# Fitting a minibinder to a hydrogenase maturation protease

The binder covers a patch of helices and loops where aromatic and methionine side chains lie among acidic residues and lysine. That surface belongs to a hydrogenase maturation protease from the Bacteroidota/Chlorobiota group.

Target sequence, possibly a single domain: MMIDQKNTTLVLGLGNDILGDDAIGLLAAREIKNKFPDKVDVVEAAVSGFEIMEILEGYESVLLLDAVVTKLHPPGSILELSKEQFENVVAISPHYMGLPDVFRYAEKMKIPFPKQIRIIAMEIEPPYEIIEGLSEPVQKSLPKFIEKGSSILSELLHNNSTK

Starting binder, 81 residues: MSRKELYKLIREISKIFEKLERGELTWEEVIELVEEILKEAGEVDEEAKDVLEIMVEDYLKYALKNGKITEEELEEWRKLR

A model of the two together, with the target as the first chain:
């Protein structure tokens, strides 16, 4: 999948439209695209970790939007993942599988890769089957998830514009 | 090896593991297909082969957690390295 990159900041929504709450990152990305026209590139993807490497190449800043199953928080909880938590999330989310290795690859192969990566995720129940629509807790938290993502994105855009 | 060629091989490996997760390939078929891709990569770019081997290892660890392969099968892969 090749992206016609128009901006240096990327919003990447991860998930699967046919797996219920696992669509939350895709839905949030769509709403954020409407709020930041022409200021960011927005990509929706249902891919595993290493395929994300192709998407991230060439961007300076990235906001990742996803679902997570930690079983440590109620469904609908919104988490921002630090670098340390990011490494732990790889063990519990197939969407992030291999991301630490992607950073090592980019450095070793001298691939231009984002220096700023911000990740927010919403806690969901495991998606067992093909289901349309969001569960009630996830649907109720979606506006806050979009607001949090928008706030982070504004920070990324402000930092780039003041340099 | 061009990055376009590398990304193509990454997508091929991802598709193989998607099929394993769906029960559409046996372990023997997965290994045969993956080794062919790794051989192709290694003939032109040893660093690309190293990258792809790490990717395969990560997919296998995930498959183990999901009960799609056994620890014995993962060790068989590691012995081939």
């Amino acid at each position: 999948m090749m992206i016609d990159q128009k901006n240096t900041t990327l919003v990447l929504g991860l998930g699967n439209d046919i797996l219920g709450d696992d669509a939350i990152g895709l839905l949030a990305a769509r709403e954020i695209k409407n709020k930041f026209p022409d200021k960011v590139d927005v990509v929706e993807a249902a891919v595993s970790g290493f395929e994300i490497m192709e998407i991230l190449e060439g961007y300076e800043s990235v906001l990742l939007l996803d679902a997570v199953v930690t079983k440590l928080h109620p469904p609908g909880s919104i988490l921002e993942l630090s670098k340390e938590q990011f490494e732990n999330v790889v063990a519990i989310s197939p969407h992030y599988m291999g991301l630490p290795d992607v950073f090592r690859y980019a450095e070793k192969m001298k691939i231009p890769f984002p220096k700023q990566i911000r990740i927010i995720a919403m806690e969901i129940e495991p998606p067992y089957e093909i289901i349309e629509g969001l569960s009630e807790p996830v649907q109720k938290s979606l506006p806050k998830f979009i607001e949090k993502g928008s706030s982070i994105l504004s920070e990324l855009l402000h930092n780039n514009s003041t340099k | 090896m061009s990055r376009k060629e590398l990304y193509k091989l990454i997508r091929e490996i991802s598709k193989i593991f998607e099929k394993l997760e769906r029960g559409e390939l046996t372990w023997e078929e997965v290994i045969e297909l993956v080794e062919e891709i790794l051989k192709e990569a290694g003939e032109v770019d040893e660093e690309a082969k190293d990258v792809l081997e790490i990717m395969v290892e990560d997919y296998l660890k995930y498959a183990l957690k999901n009960g799609k392969i056994t620890e014995e099968e993962l060790e068989e892969w590691r012995k081939l390295r």

All structures and effects here come from computation, not experiment. Each round edits the current lead, initially the starting binder, and only improvements carry forward.

## Round 1: I10→N

The binder's I10, on helix 1, packs against target F50 and E51. What does a polar amide do here?

Result: A large predicted loss, with no reliable pose. Asparagine probably makes a poor cover for the phenylalanine ring.

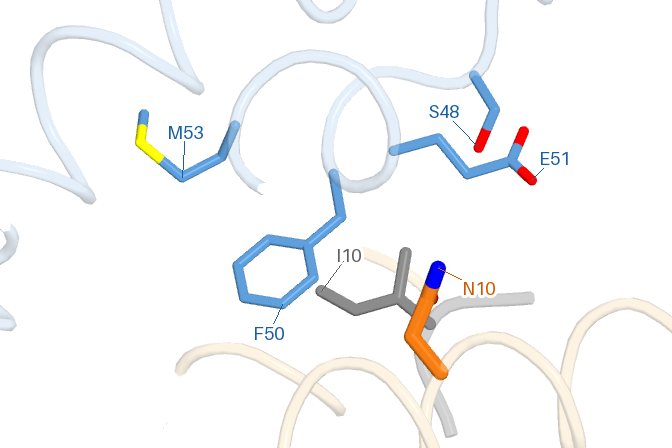
I10→N near target F50 and E51, with the old side chain gray, the new one orange and target residues blue. Here and below, any dashes link polar atoms that lie close in one sampled model; some don't hold up in repeat predictions, and the text doesn't count them.

## Round 2: S14→Y/V51→E

Binder S14, on helix 1, touches target E51, while binder V51, on helix 3, meets target Y105. How do a ring and an acid fare?

Result: The pair is computed to be strongly unfavorable, and the pose is uncertain. Crowding or a buried charge could be responsible.

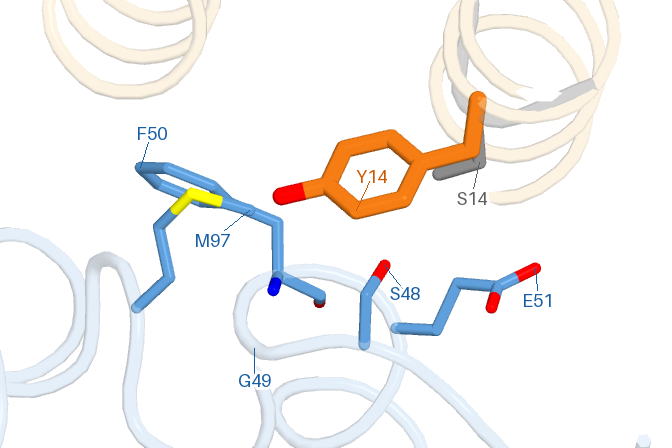
S14→Y, overlaid on the earlier pose, near target F50 and E51.

## Round 3: R3→Y/D50→E

On helix 1, binder R3 forms a salt bridge with target E57 and touches target I111. Binder D50 has no steady contact. What follows from changing both?

Result: The edits are expected to hurt, and leave the placement in doubt. Tyrosine cannot form the salt bridge, a plausible cause, though neither edit is tested alone.

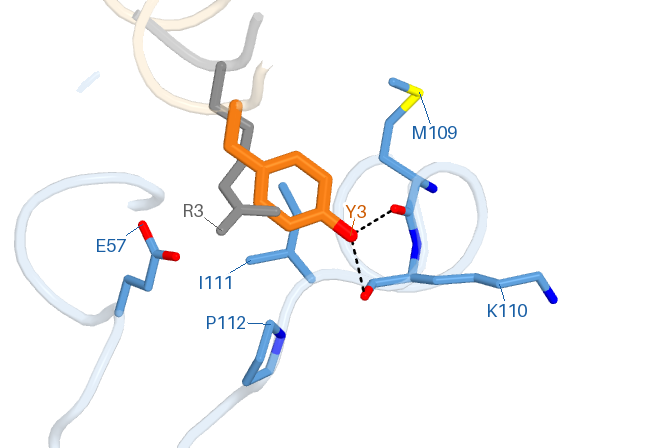
R3→Y near target E57 and I111.

## Round 4: Y7→V

Binder Y7, on helix 1, lies against target M53, E54 and E57, hydrogen bonding to the last. How does valine compare?

Result: This variant is predicted to bind far worse, and has no dependable pose. Valine likely misses both the ring's reach and its hydroxyl.

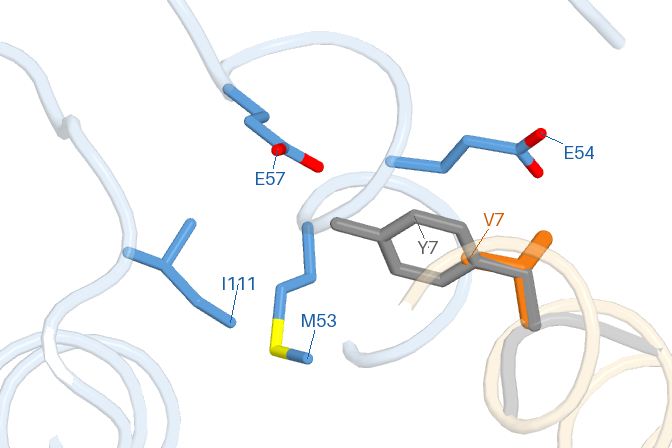
Y7→V, overlaid on the earlier pose, near target M53, E54 and E57.

## Round 5: V51→M/L52→N

Binder V51 touches target Y105, and its neighbor L52 makes no lasting target contact. What do methionine and asparagine bring?

Result: A heavy predicted loss, with the pose unresolved. Asparagine might weaken the binder's own packing, so methionine cannot be judged separately.

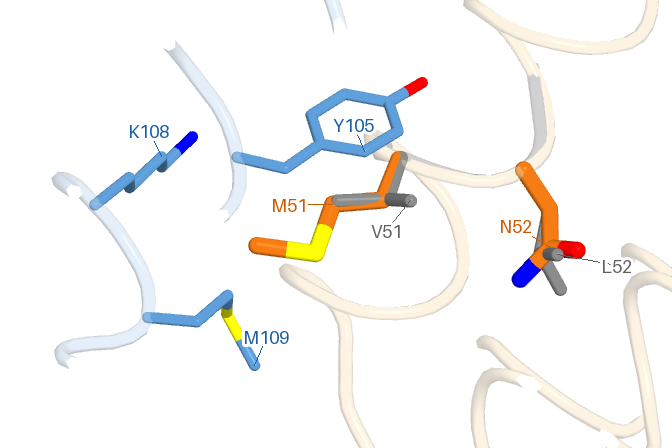
V51→M/L52→N, overlaid on the earlier pose, near target Y105.

## Round 6: R11→E/E47→S

Binder R11, on helix 1, pairs with target E54, and binder E47, on helix 3, touches target K108. What if one charge reverses and the other disappears?

Result: The combination is expected to hurt badly, and no trustworthy pose emerges. The new glutamate may repel the target's acids, but the serine could also contribute.

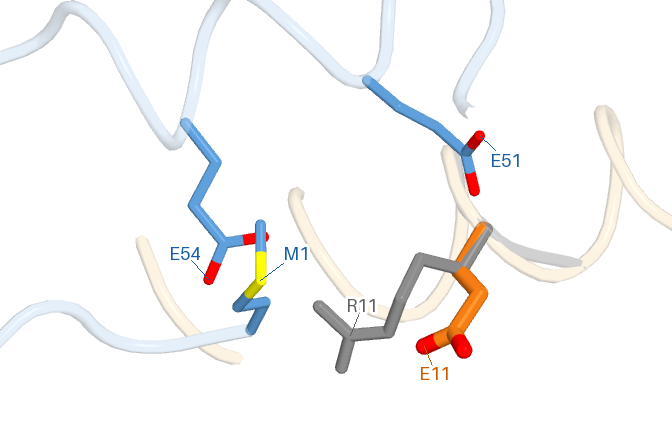
R11→E, overlaid on the earlier pose, near target E51 and E54.

## Round 7: D58→Y/E73→Q

Binder D58, on helix 3, sits near the like charge of target D101. Binder E73, on helix 4, has no steady contact. What happens when both turn neutral?

Result: A predicted gain, and the pair enters the current lead. Binder Y58 packs against target F50, M97 and G98 and hydrogen bonds to D101. Elsewhere, binder S14 gains a hydrogen bond to target E51, and binder V51 reaches target F50. Trading repulsion for packing is a likely explanation, since binder Q73 stays off the target, but the edits are never separated.

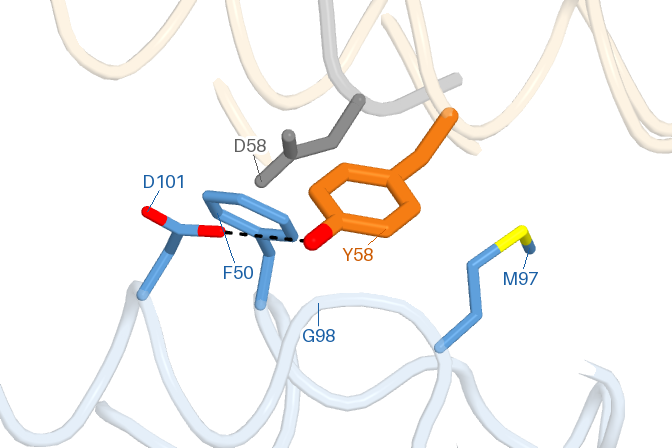
D58→Y near target F50, M97, G98 and D101.

## Round 8: Y59→E

Binder Y59, on helix 3, touches target S48 and M97 and hydrogen bonds to the serine. How does glutamate compare?

Result: The edit is computed to be favorable and joins the current lead. Binder E59 only grazes those residues, while binder Y58 gains a hydrogen bond to target E87. The contacts do not clearly explain the gain; perhaps removing one ring lets its neighbor settle.

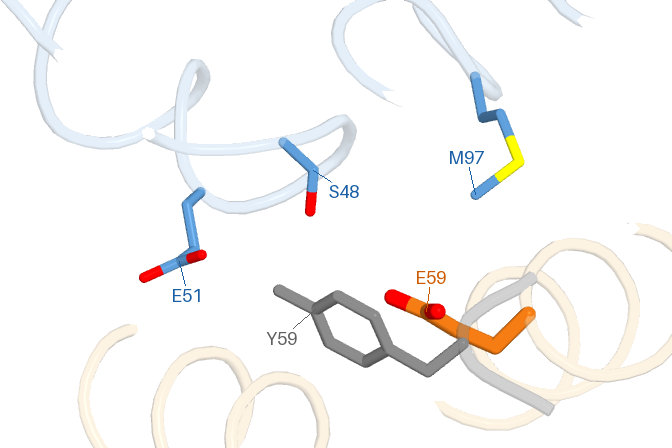
Y59→E near target S48 and M97.

## Round 9: E47→K

In the current lead, binder E47 forms a salt bridge with target K108 and touches target M109. What does reversing its charge do?

Result: Lysine is predicted to bind much worse. It holds no steady contact, presumably repelled by target K108. A new hydrogen bond from binder K65 to the backbone of target A91 does not compensate.

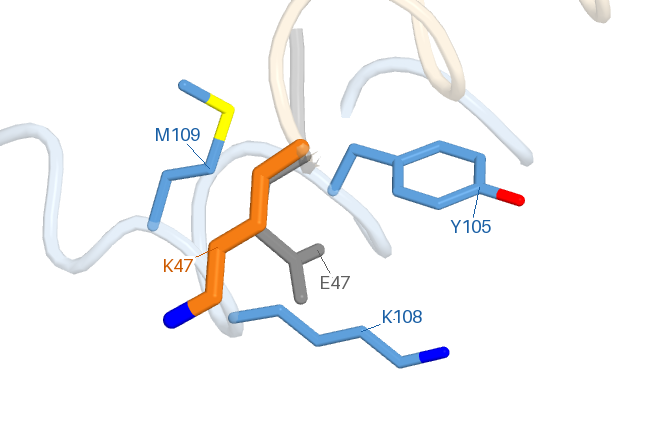
E47→K near target K108 and M109.

## Round 10: M55→Q

Binder M55, on helix 3, rests against target F50. What comes of a polar side chain of similar length?

Result: The predicted loss is large. Glutamine hydrogen bonds to the backbone of target F50, and binder E47 and Y58 add contacts, but helix 1 loses some with target E51 and E57. Nonpolar packing seems worth more here than a hydrogen bond.

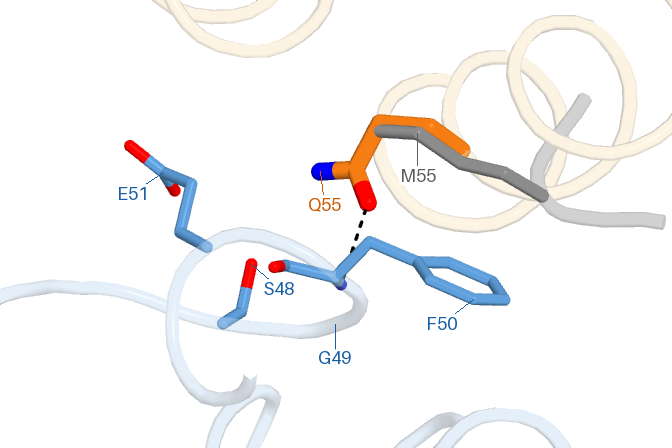
M55→Q near target F50 and E51.

## Round 11: R11→N

Binder R11 now touches target E51 as well as pairing with target E54. How does a short, neutral residue fare?

Result: It is computed to be unfavorable. Asparagine scarcely reaches either glutamate, and binder Y58 loses its bond to target E87. Arginine's length and positive charge probably both suit this acidic patch.

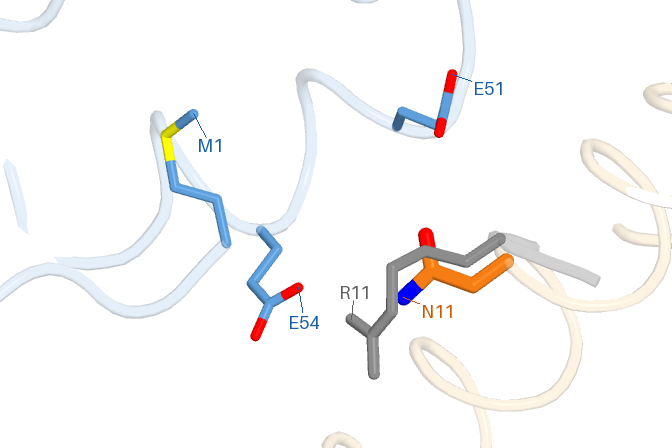
R11→N near target E51 and E54.

## Round 12: V51→F

Binder V51 sits against target F50 and Y105. What does an aromatic ring do there?

Result: It is expected to help greatly, and the current lead keeps it. Phenylalanine retains both contacts and adds target M53 and V102, apparently filling a hydrophobic hollow. The bond from binder Y58 to target E87 disappears, suggesting it is dispensable.

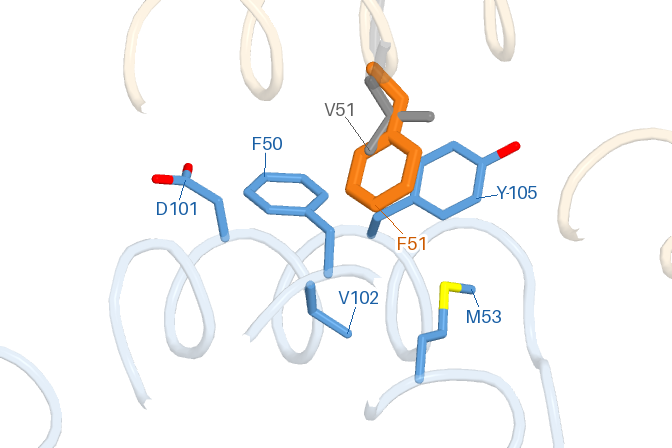
V51→F near target F50, M53, V102 and Y105.

## Round 13: I54→E

Binder I54, on helix 3, packs against target D101. What if it carries a charge?

Result: Glutamate is predicted to bind worse. It puts a negative charge beside the target's aspartate, so repulsion likely replaces packing.

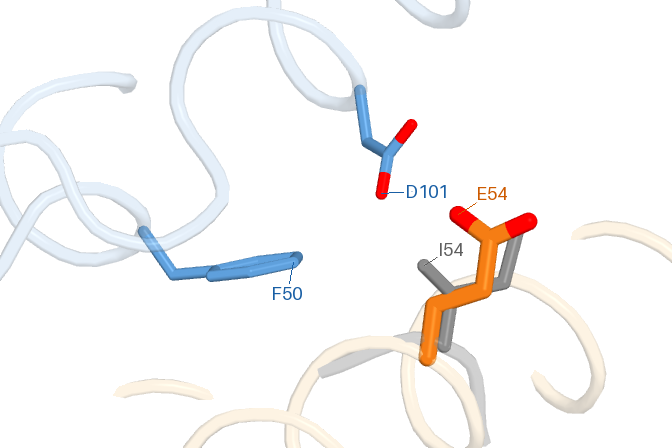
I54→E near target F50 and D101.

## Round 14: M55→P

Binder M55 still lies against target F50. How does proline compare?

Result: Proline is computed to be highly unfavorable. It still touches target F50, as binder I54 now does, but binder E47 loses target K108 and M109, and binder F51 loses target V102. Lacking a backbone NH, proline probably distorts helix 3.

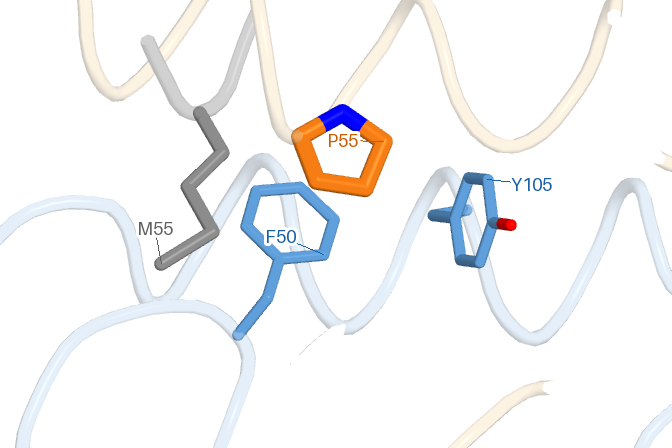
M55→P near target F50 and Y105.

## Round 15: E59→I

Binder E59 now has no persistent target contact. What does a hydrophobic residue change?

Result: The prediction is essentially unchanged, so glutamate stays. Isoleucine merely brushes target M97. This suggests that round 8 owes more to removing tyrosine than to adding charge.

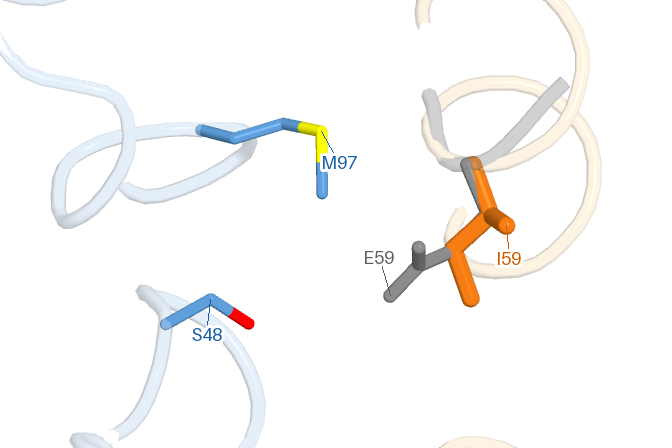
E59→I near target S48 and M97.

## Round 16: F51→Y/I54→F

Binder F51 meets target F50, M53, V102 and Y105, while binder I54 touches target D101. What do an added hydroxyl and another ring do?

Result: A steep predicted loss, without a credible pose. The hydroxyl may be buried unpaired, or the rings may crowd each other.

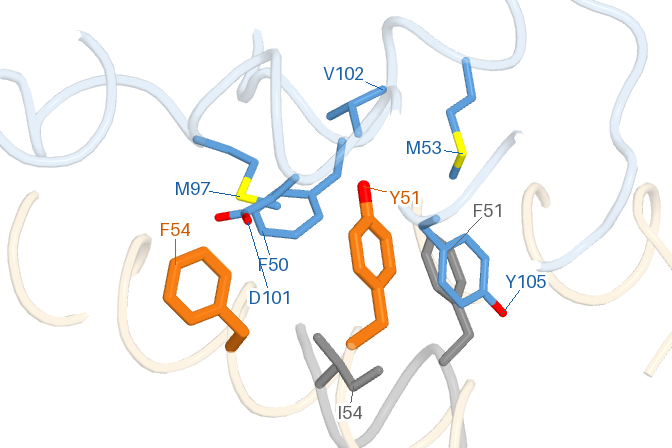
F51→Y/I54→F near target F50, M53, D101, V102 and Y105.

## Round 17: Y7→I

Binder Y7 still spans target M53, E54 and E57, with its hydrogen bond to E57. How does isoleucine fare?

Result: It is expected to hurt severely. Isoleucine touches only target E54, and binder S14 loses its hold on target E51. As with valine, a branched aliphatic side chain seems unable to replace tyrosine's reach and hydroxyl.

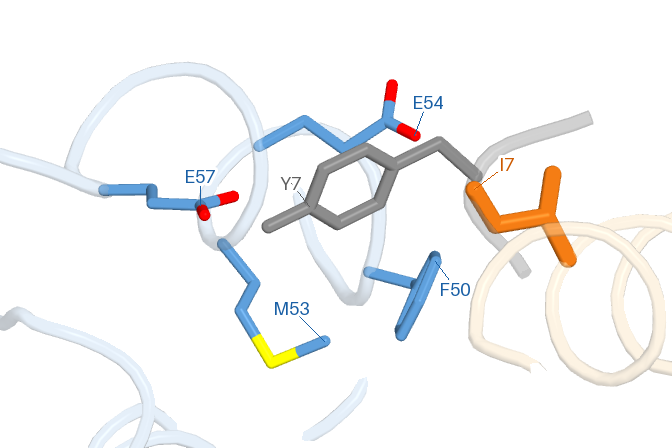
Y7→I near target M53, E54 and E57.

## What this target wants

The best design carries V51→F/D58→Y/Y59→E/E73→Q. It is predicted to bind far better than the start, with a confidently modelled interface.

Final binder: MSRKELYKLIREISKIFEKLERGELTWEEVIELVEEILKEAGEVDEEAKDFLEIMVEYELKYALKNGKITEEQLEEWRKLR

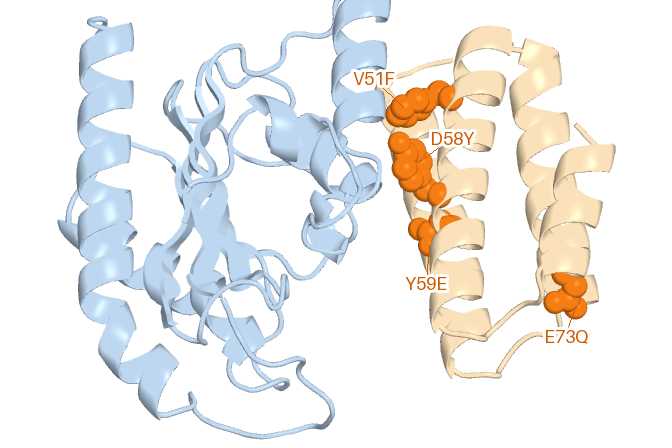
The final complex, with the target pale blue, the binder pale orange and side chains that differ from the start as orange spheres.

The predictions favor a nonpolar center around target F50: binder I10 and M55 against that ring, and binder F51 reaching on to target M53, V102 and Y105. Beside target D101, they favor uncharged residues, with isoleucine at binder position 54 and a hydrogen-bonding tyrosine at 58, the latter tested only alongside E73→Q.

Around this center, they favor binder Y7 across target M53, E54 and E57, and complementary charges: binder R11 with target E54, binder E47 with target K108 and, less certainly, binder R3 with target E57. Binder position 59 does better with glutamate than tyrosine, and accepts isoleucine about equally.

The predictions disfavor polar replacements at binder positions 10 and 55, proline at 55, smaller aliphatic residues at 7, and like charges facing target D101 or K108.